# Reshaping a nanobody against a sigma-70 region 4 domain protein

The starting nanobody lay across a largely helical face of its target, an RNA polymerase sigma-70 region 4 domain-containing protein from Ligilactobacillus agilis.

Target sequence: MSKFEENKRFLLGYRKIMDKIERLEEKLKVLTDRYELKAQAYSDEPKGGRPATLEDMVIQKEKLESRIAAYYSKSRAIRDKFEKAAEKMDNQTEARILDYYFFEGMTLEQIADELGYTVRHVSRLYHHGLSVIDL

Starting design: QVQLQESGGGLVQPGGSLRLSCAASGSHDFPGRVGWYRQPPGKQREWVATIFFAEFQVYADSVKGRFAISRDNAKNTVYLQMNDLKPEDTAVYYCNAHTRKGHSWGQGTQVTVSS

Computed backbone of the complex, before any changes:
Amino acid sequence: MSKFEENKRFLLGYRKIMDKIERLEEKLKVLTDRYELKAQAYSDEPKGGRPATLEDMVIQKEKLESRIAAYYSKSRAIRDKFEKAAEKMDNQTEARILDYYFFEGMTLEQIADELGYTVRHVSRLYHHGLSVIDL
Amino acid sequence: QVQLQESGGGLVQPGGSLRLSCAASGSHDFPGRVGWYRQPPGKQREWVATIFFAEFQVYADSVKGRFAISRDNAKNTVYLQMNDLKPEDTAVYYCNAHTRKGHSWGQGTQVTVSS
């Protein structure tokens, strides 16, 4: 695998992890909303102890939170490694393009508009930047 | 698109405390995840802490035990309580809302820790 392909795969790992975190956050929101509705219903009824279904929801919520935290830590490791490597790049415009693309979620067209370049020029800098960055 | 405004920065002596605020407005899709970052003089921006929708928090090692991130859903505001401040905490502090489609940054608030 070329340095370009290896570096691209590594940095795309950030996007994949952030997508996973977002899906888990959606699941956590749904579970949290259901817990609040069910917990309110039980508080309106005669006291009989905490139901097993509410305890299961707390356990599920804690598991989702733990998974999100673990993935977030992995995403930070990728970002931190990129930031250290980007500081050392000869062409800081290339570093900015890689940051915009992989971490800001911008398309090459959006980056071109932001920097005042053509898409073709940004594409060349993107390719060269990925070929030379020491991750 | 959410708009963010930081406040609460200032000059403080070593060992002192400050509470930063990040108020969010103008969003149809208020993000569930908000982070604090800082940019020390002459250095690149670095991550400090993140709070998620379910209100759990993750911290950078350099601030664990000294900083606490929290949120107030009624005020649509995230806080960074900074205790036992050190000169190396001197920086412009930014809040950031993360979404899949990109992220929004505030304008920053200056924190200076010196005797």

Residues are numbered sequentially along each chain, not by an antibody scheme. All structures and outcomes here were computed rather than measured, so real binding may differ.

The binder's CDR2 ran along a stretch of target that included Leu28, Ile68 and Tyr72, and framework Trp47 rested on the target's Tyr72 and Arg76. Arg33 in CDR1 and Arg100 in CDR3 formed salt bridges with the target's Glu25 and Glu22, respectively. This design was the first lead.

## 1. Phe52 to Tyr

The binder's Phe52, in CDR2, sat against the target's Glu25, Ile68 and Tyr72. Relative to the current lead, changing it to Tyr weakened the predicted association. The candidate could not be placed reliably, perhaps because the added hydroxyl was costly to bury in a snug site.

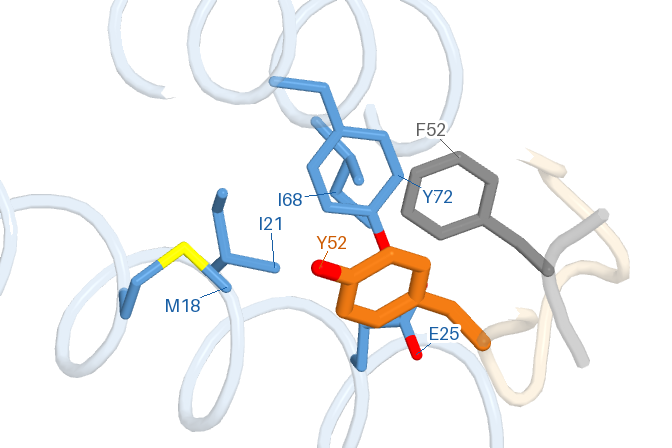
Phe52 to Tyr near the target's Glu25, Ile68 and Tyr72, with the old side chain gray, the new one orange and target residues blue. Each close-up shows one of several predicted models, with close polar atoms joined by dashes; only those that persist from model to model count as bonds in the text.

## 2. Ala54 to Gly and Phe56 to Tyr

In the binder's CDR2, Ala54 touched the target's Leu28, while Phe56 covered its Glu65, Ile68 and Ala69. The pair was flagged for a possible loss of predicted affinity, and its position on the target was uncertain. Either the missing methyl or the extra hydroxyl might have disturbed the nonpolar packing.

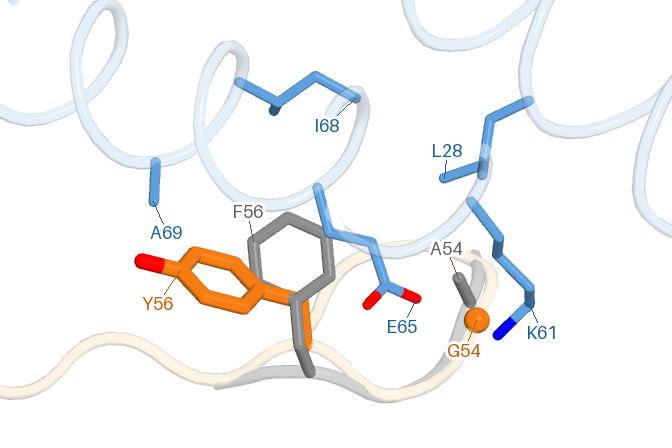
Ala54 to Gly and Phe56 to Tyr, laid onto the earlier pose, near the target's Leu28, Glu65 and Ile68.

## 3. Thr50 to Trp and Phe53 to Glu

The binder's Thr50 hydrogen-bonded to the target's Tyr72, and its Phe53 leaned on the target's Lys29 and Thr32. Predicted binding deteriorated after these CDR2 mutations, with no dependable pose. Trp may have been too bulky for the threonine's place, though Glu53 could also have contributed.

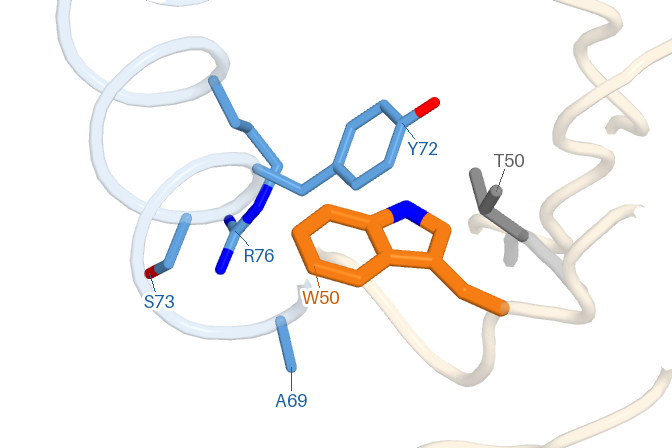
Thr50 to Trp beside the target's Ala69, Tyr72 and Arg76.

## 4. Phe53 to Ser and Val58 to Gly

This candidate shrank two CDR2 side chains: Phe53, against the target's Lys29 and Thr32, and Val58, against its Tyr72. The computed association was weaker than the current lead's, and the arrangement was unresolved. Both mutations removed nonpolar surface, a plausible cause.

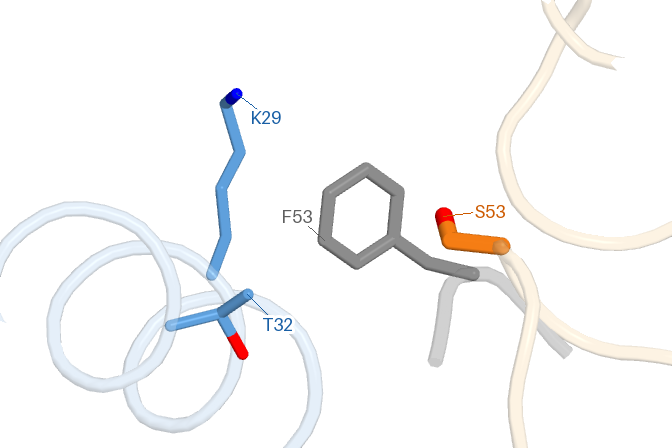
Phe53 to Ser, laid onto the earlier pose, beside the target's Lys29 and Thr32.

## 5. Phe53 to Glu and Val58 to Tyr

Here Glu replaced the ring beside the target's Lys29 and Thr32, and Tyr replaced the valine touching its Tyr72. The prediction pointed to an affinity loss and offered no trustworthy complex. Glu53 may have been repelled by the target's nearby Glu25, or Tyr58 may have been too large.

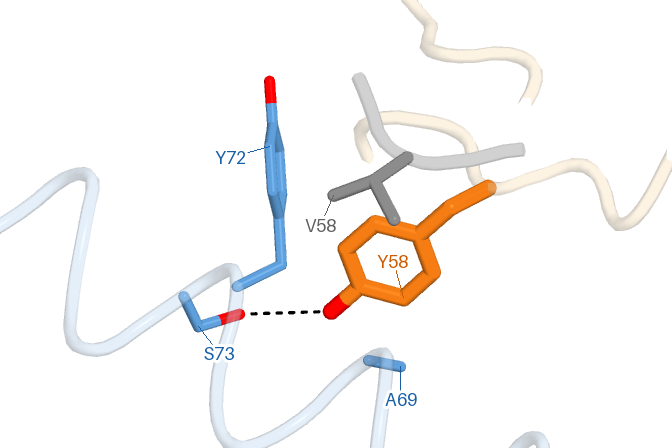
Val58 to Tyr near the target's Ala69, Tyr72 and Ser73.

## 6. Phe52 to Thr and His103 to Gln

The binder's Phe52 lay against the target's Glu25, Ile68 and Tyr72, and its CDR3 His103 hydrogen-bonded to the target's Glu104. Modelled binding declined, and the new contacts could not be read with confidence. Thr probably left much of the ring's space empty, but its effect was not separated from that of Gln.

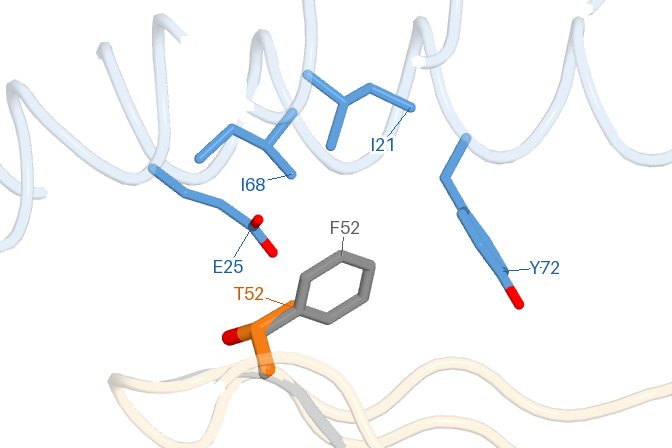
Phe52 to Thr, laid onto the earlier pose, near the target's Glu25, Ile68 and Tyr72.

## 7. Phe52 to Met

Met offered a flexible, nonpolar substitute for the ring beside the target's Ile68 and Tyr72. It weakened the predicted association and left the pose in doubt. Taken with the Tyr result, this suggested that the site needed phenylalanine's shape as well as its hydrophobicity.

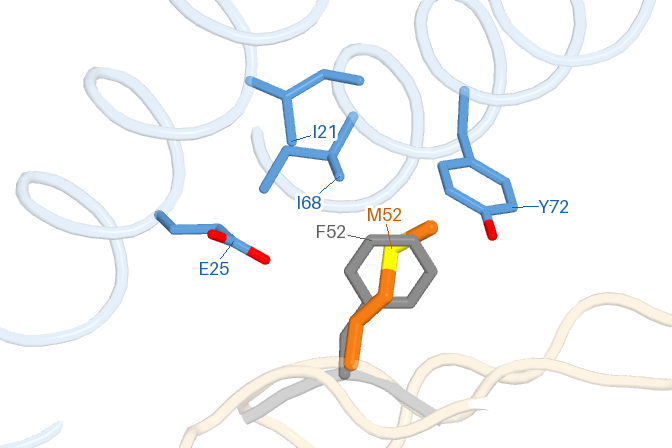
Phe52 to Met, laid onto the earlier pose, among the target's Ile21, Glu25, Ile68 and Tyr72.

## 8. Arg33 to Met

The binder's Arg33, in CDR1, formed a salt bridge with the target's Glu25. The mutation was flagged for a large gain in predicted affinity, and this candidate became the current lead.

Met33 settled against the target's Met18 and Tyr72. In CDR3, His98 also reached that Met18, and His103 traded its hydrogen bond to the target's Glu104 for one to its Tyr14. Burying a nonpolar side chain here was apparently worth more than the salt bridge, whose charges are costly to strip of water.

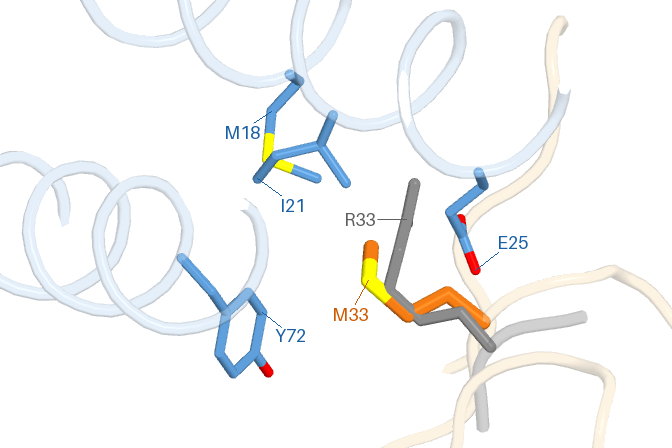
Arg33 to Met among the target's Met18, Ile21, Glu25 and Tyr72.

## 9. Phe53 to Lys and His103 to Ile

In the current lead, Phe53 touched the target's Glu25 and Lys29. The binder's His103 hydrogen-bonded to the target's Tyr14 and the backbone of its Phe103, and brushed its Glu104. Predicted binding improved, and both mutations were carried forward.

Lys53 made a backbone hydrogen bond with the target's Glu25. Ile103 nestled against the target's Tyr14 and Phe103, with a main-chain hydrogen bond to the latter. Ile plausibly suited those two rings and Lys the acidic surroundings, though neither was tested alone. The gain came despite framework Arg45 approaching the target's like-charged Arg79.

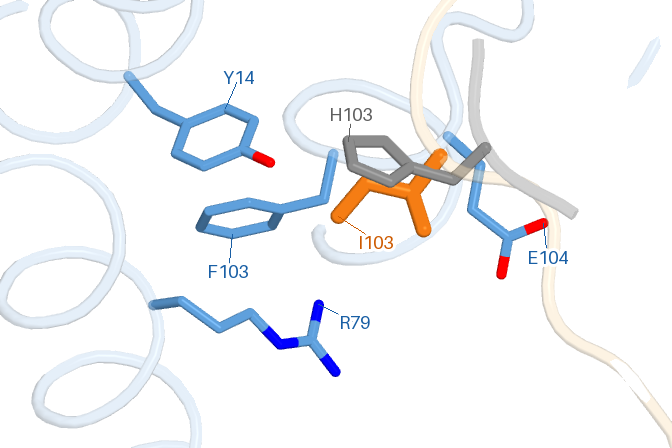
His103 to Ile beside the target's Tyr14, Phe103 and Glu104.

## 10. Phe30 to Gly and Lys101 to His

Phe30, in CDR1, had no steady contact with the target, while CDR3 Lys101 shared a main-chain hydrogen bond with the target's Gly105. The pair strengthened the computed association and became the current lead.

Gly30 still made no lasting contact, His101 only grazed the target's Glu104 and Gly105, and the binder's Arg100 lost its salt bridge to the target's Glu22. These contacts did not explain the gain.

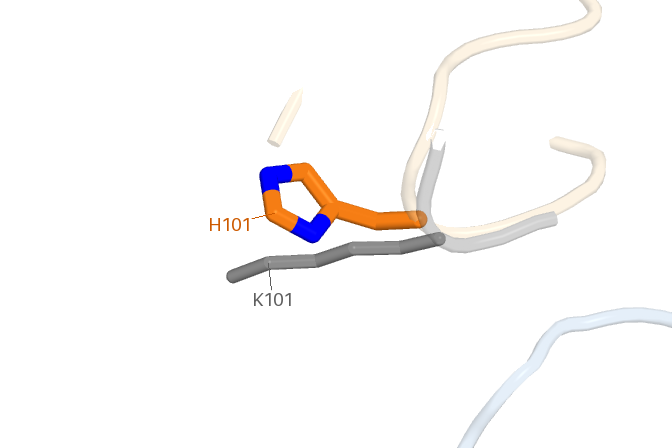
Lys101 to His, with no target residue close enough to be drawn.

## 11. Phe52 to Thr and Arg100 to Gly

The binder's Phe52 still lay against the target's Glu25, Ile68 and Tyr72, whereas Arg100 now only skimmed its Glu22. The prediction indicated a large affinity loss, without a reliable pose. Losing the ring seemed the likelier cause, although Gly could also have loosened CDR3.

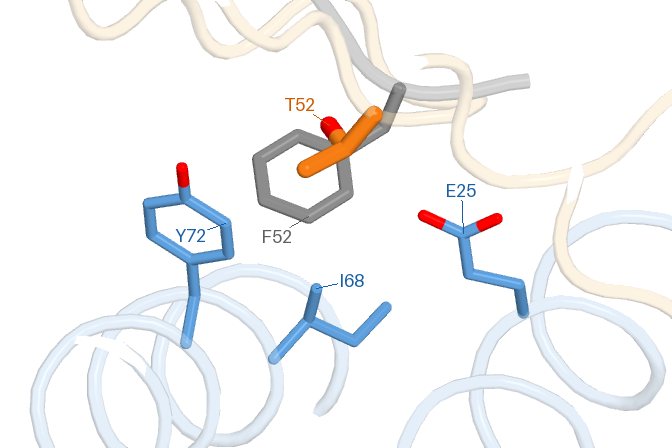
Phe52 to Thr beside the target's Glu25, Ile68 and Tyr72.

## 12. Val58 to Phe and Gly102 to Arg

The binder's Val58 touched the target's Tyr72, and CDR3 Gly102 made glancing contact with its Phe103 and Glu104. Modelled binding deteriorated sharply.

Phe58 still met Tyr72, Arg102 hardly engaged the target, and the binder's Phe52 gained contact with the target's Ile21. However, framework Tyr37 lost a hydrogen bond to Tyr72, framework Arg45 lost a salt bridge to the target's Glu83, and Ile103 lost its main-chain bond. Added bulk at either position may have shifted the binder.

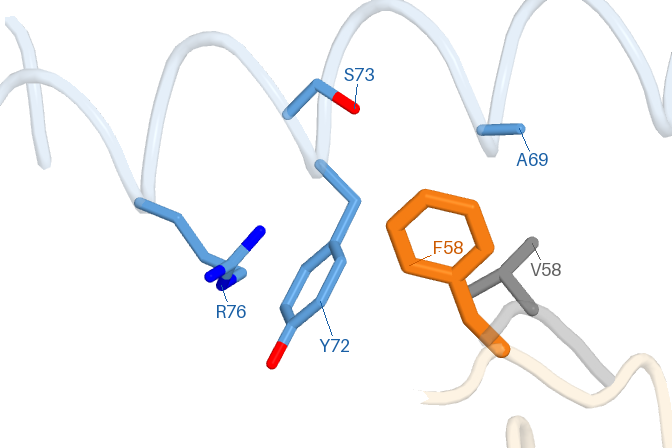
Val58 to Phe near the target's Ala69, Tyr72 and Arg76.

## 13. Phe56 to Gln

The binder's Phe56 now rested on the target's Leu28, Glu65 and Ile68. Relative to the current lead, Gln greatly weakened the predicted association, and no convincing complex emerged. A polar amide was probably a poor replacement for a ring covering leucine and isoleucine.

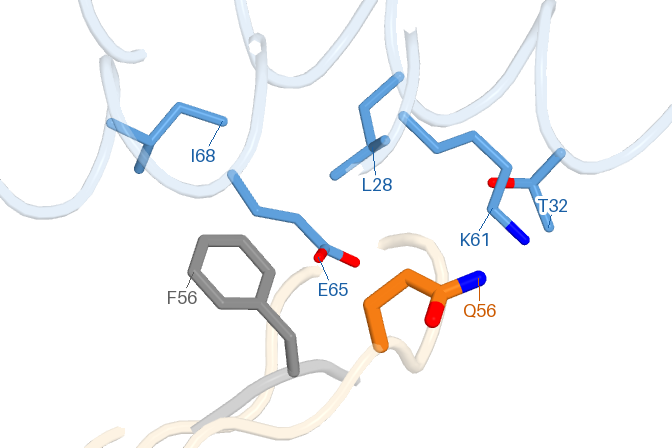
Phe56 to Gln near the target's Leu28, Glu65 and Ile68.

## 14. Phe52 to Thr and His98 to Arg

These mutations replaced the CDR2 ring beside the target's Ile68 and Tyr72 and the CDR3 histidine touching its Met18. They were flagged for a steep drop in predicted affinity, with the placement uncertain. A charge next to Met18 may have compounded the loss of the ring.

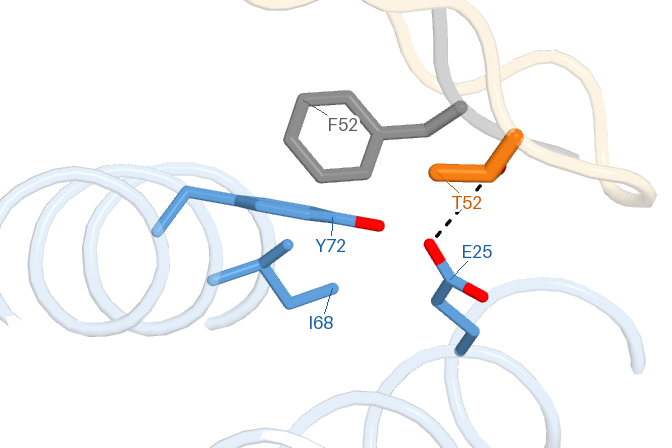
Phe52 to Thr next to the target's Glu25, Ile68 and Tyr72.

## 15. Lys53 to Arg and Phe56 to Tyr

The binder's Lys53 lay along the target's Glu25, making a backbone hydrogen bond, and Phe56 covered its Leu28, Glu65 and Ile68. Although both mutations were conservative, computed binding fell markedly and the pose was unclear. Tyr56 had now appeared in two weaker candidates, which cast suspicion on its hydroxyl without clearing Arg53.

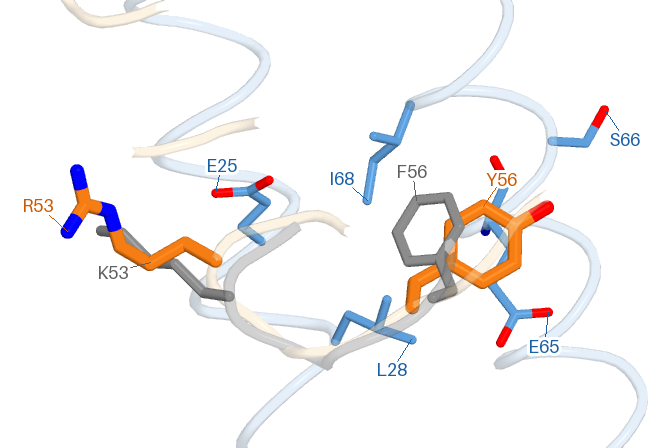
Lys53 to Arg and Phe56 to Tyr near the target's Glu25, Leu28, Glu65 and Ile68.

## 16. Phe52 to Thr and Ala54 to Leu

The binder's Phe52 met the target's Glu25, Ile68 and Tyr72, and Ala54 met its Leu28. The predicted association was much weaker than the current lead's, with no settled pose. Thr may have left a cavity, while Leu may have crowded Leu28.

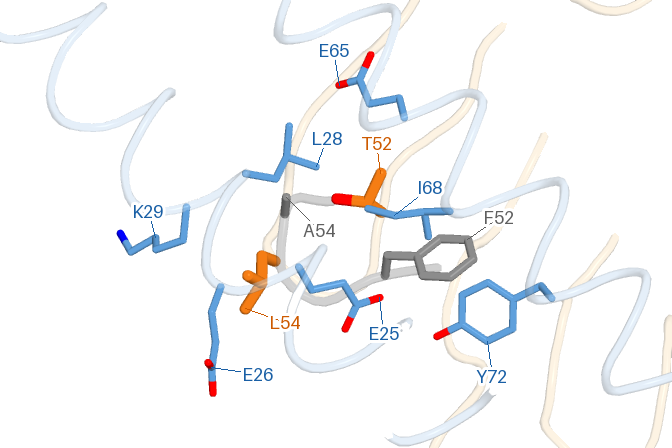
Phe52 to Thr and Ala54 to Leu near the target's Glu25, Leu28, Ile68 and Tyr72.

## What this target wants

The best design was candidate 10, carrying Phe30 to Gly, Arg33 to Met, Phe53 to Lys, Lys101 to His and His103 to Ile. Its predicted binding was far better than the starting design's, though the interface was modelled with only moderate confidence.

Final design: QVQLQESGGGLVQPGGSLRLSCAASGSHDGPGMVGWYRQPPGKQREWVATIFKAEFQVYADSVKGRFAISRDNAKNTVYLQMNDLKPEDTAVYYCNAHTRHGISWGQGTQVTVSS

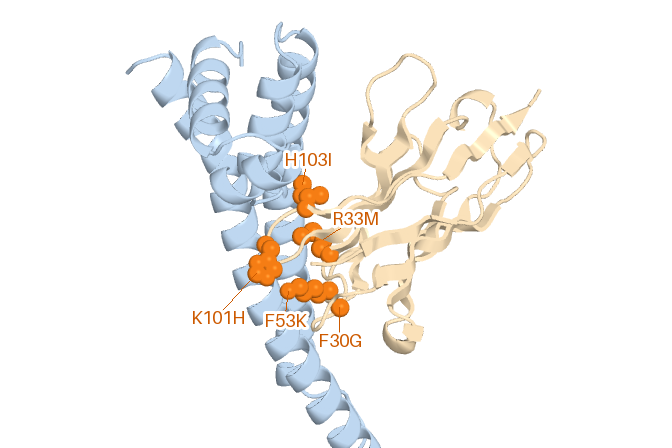
The whole final complex, target pale blue and binder pale orange, with side chains that differ from the start as orange spheres.

The predictions favored a close, mostly nonpolar fit around the target's Tyr72. The binder's Met33, Trp47, Phe52 and Val58 surrounded it, while Tyr37 and Thr50 supplied hydrogen bonds. Met in place of Arg at position 33 was the only gain traceable to a single mutation. Phe was preferred at 52, and also at 56, where it covered the target's Leu28 and Ile68.

On evidence from paired mutations, the predictions also favored Ile103 against the target's Tyr14 and Phe103, Lys53 beside its Glu25, and keeping the compact Thr50, Ala54 and Val58. Framework Gln44 and Arg45, never varied, added polar links to the target's Glu87 and Glu83, respectively.

The changes to avoid, by these predictions, were smaller or more polar replacements for Phe52 and Phe56, and probably extra bulk at 50, 54 or 58. The starting salt bridges did not need preserving, since the best design had lost both.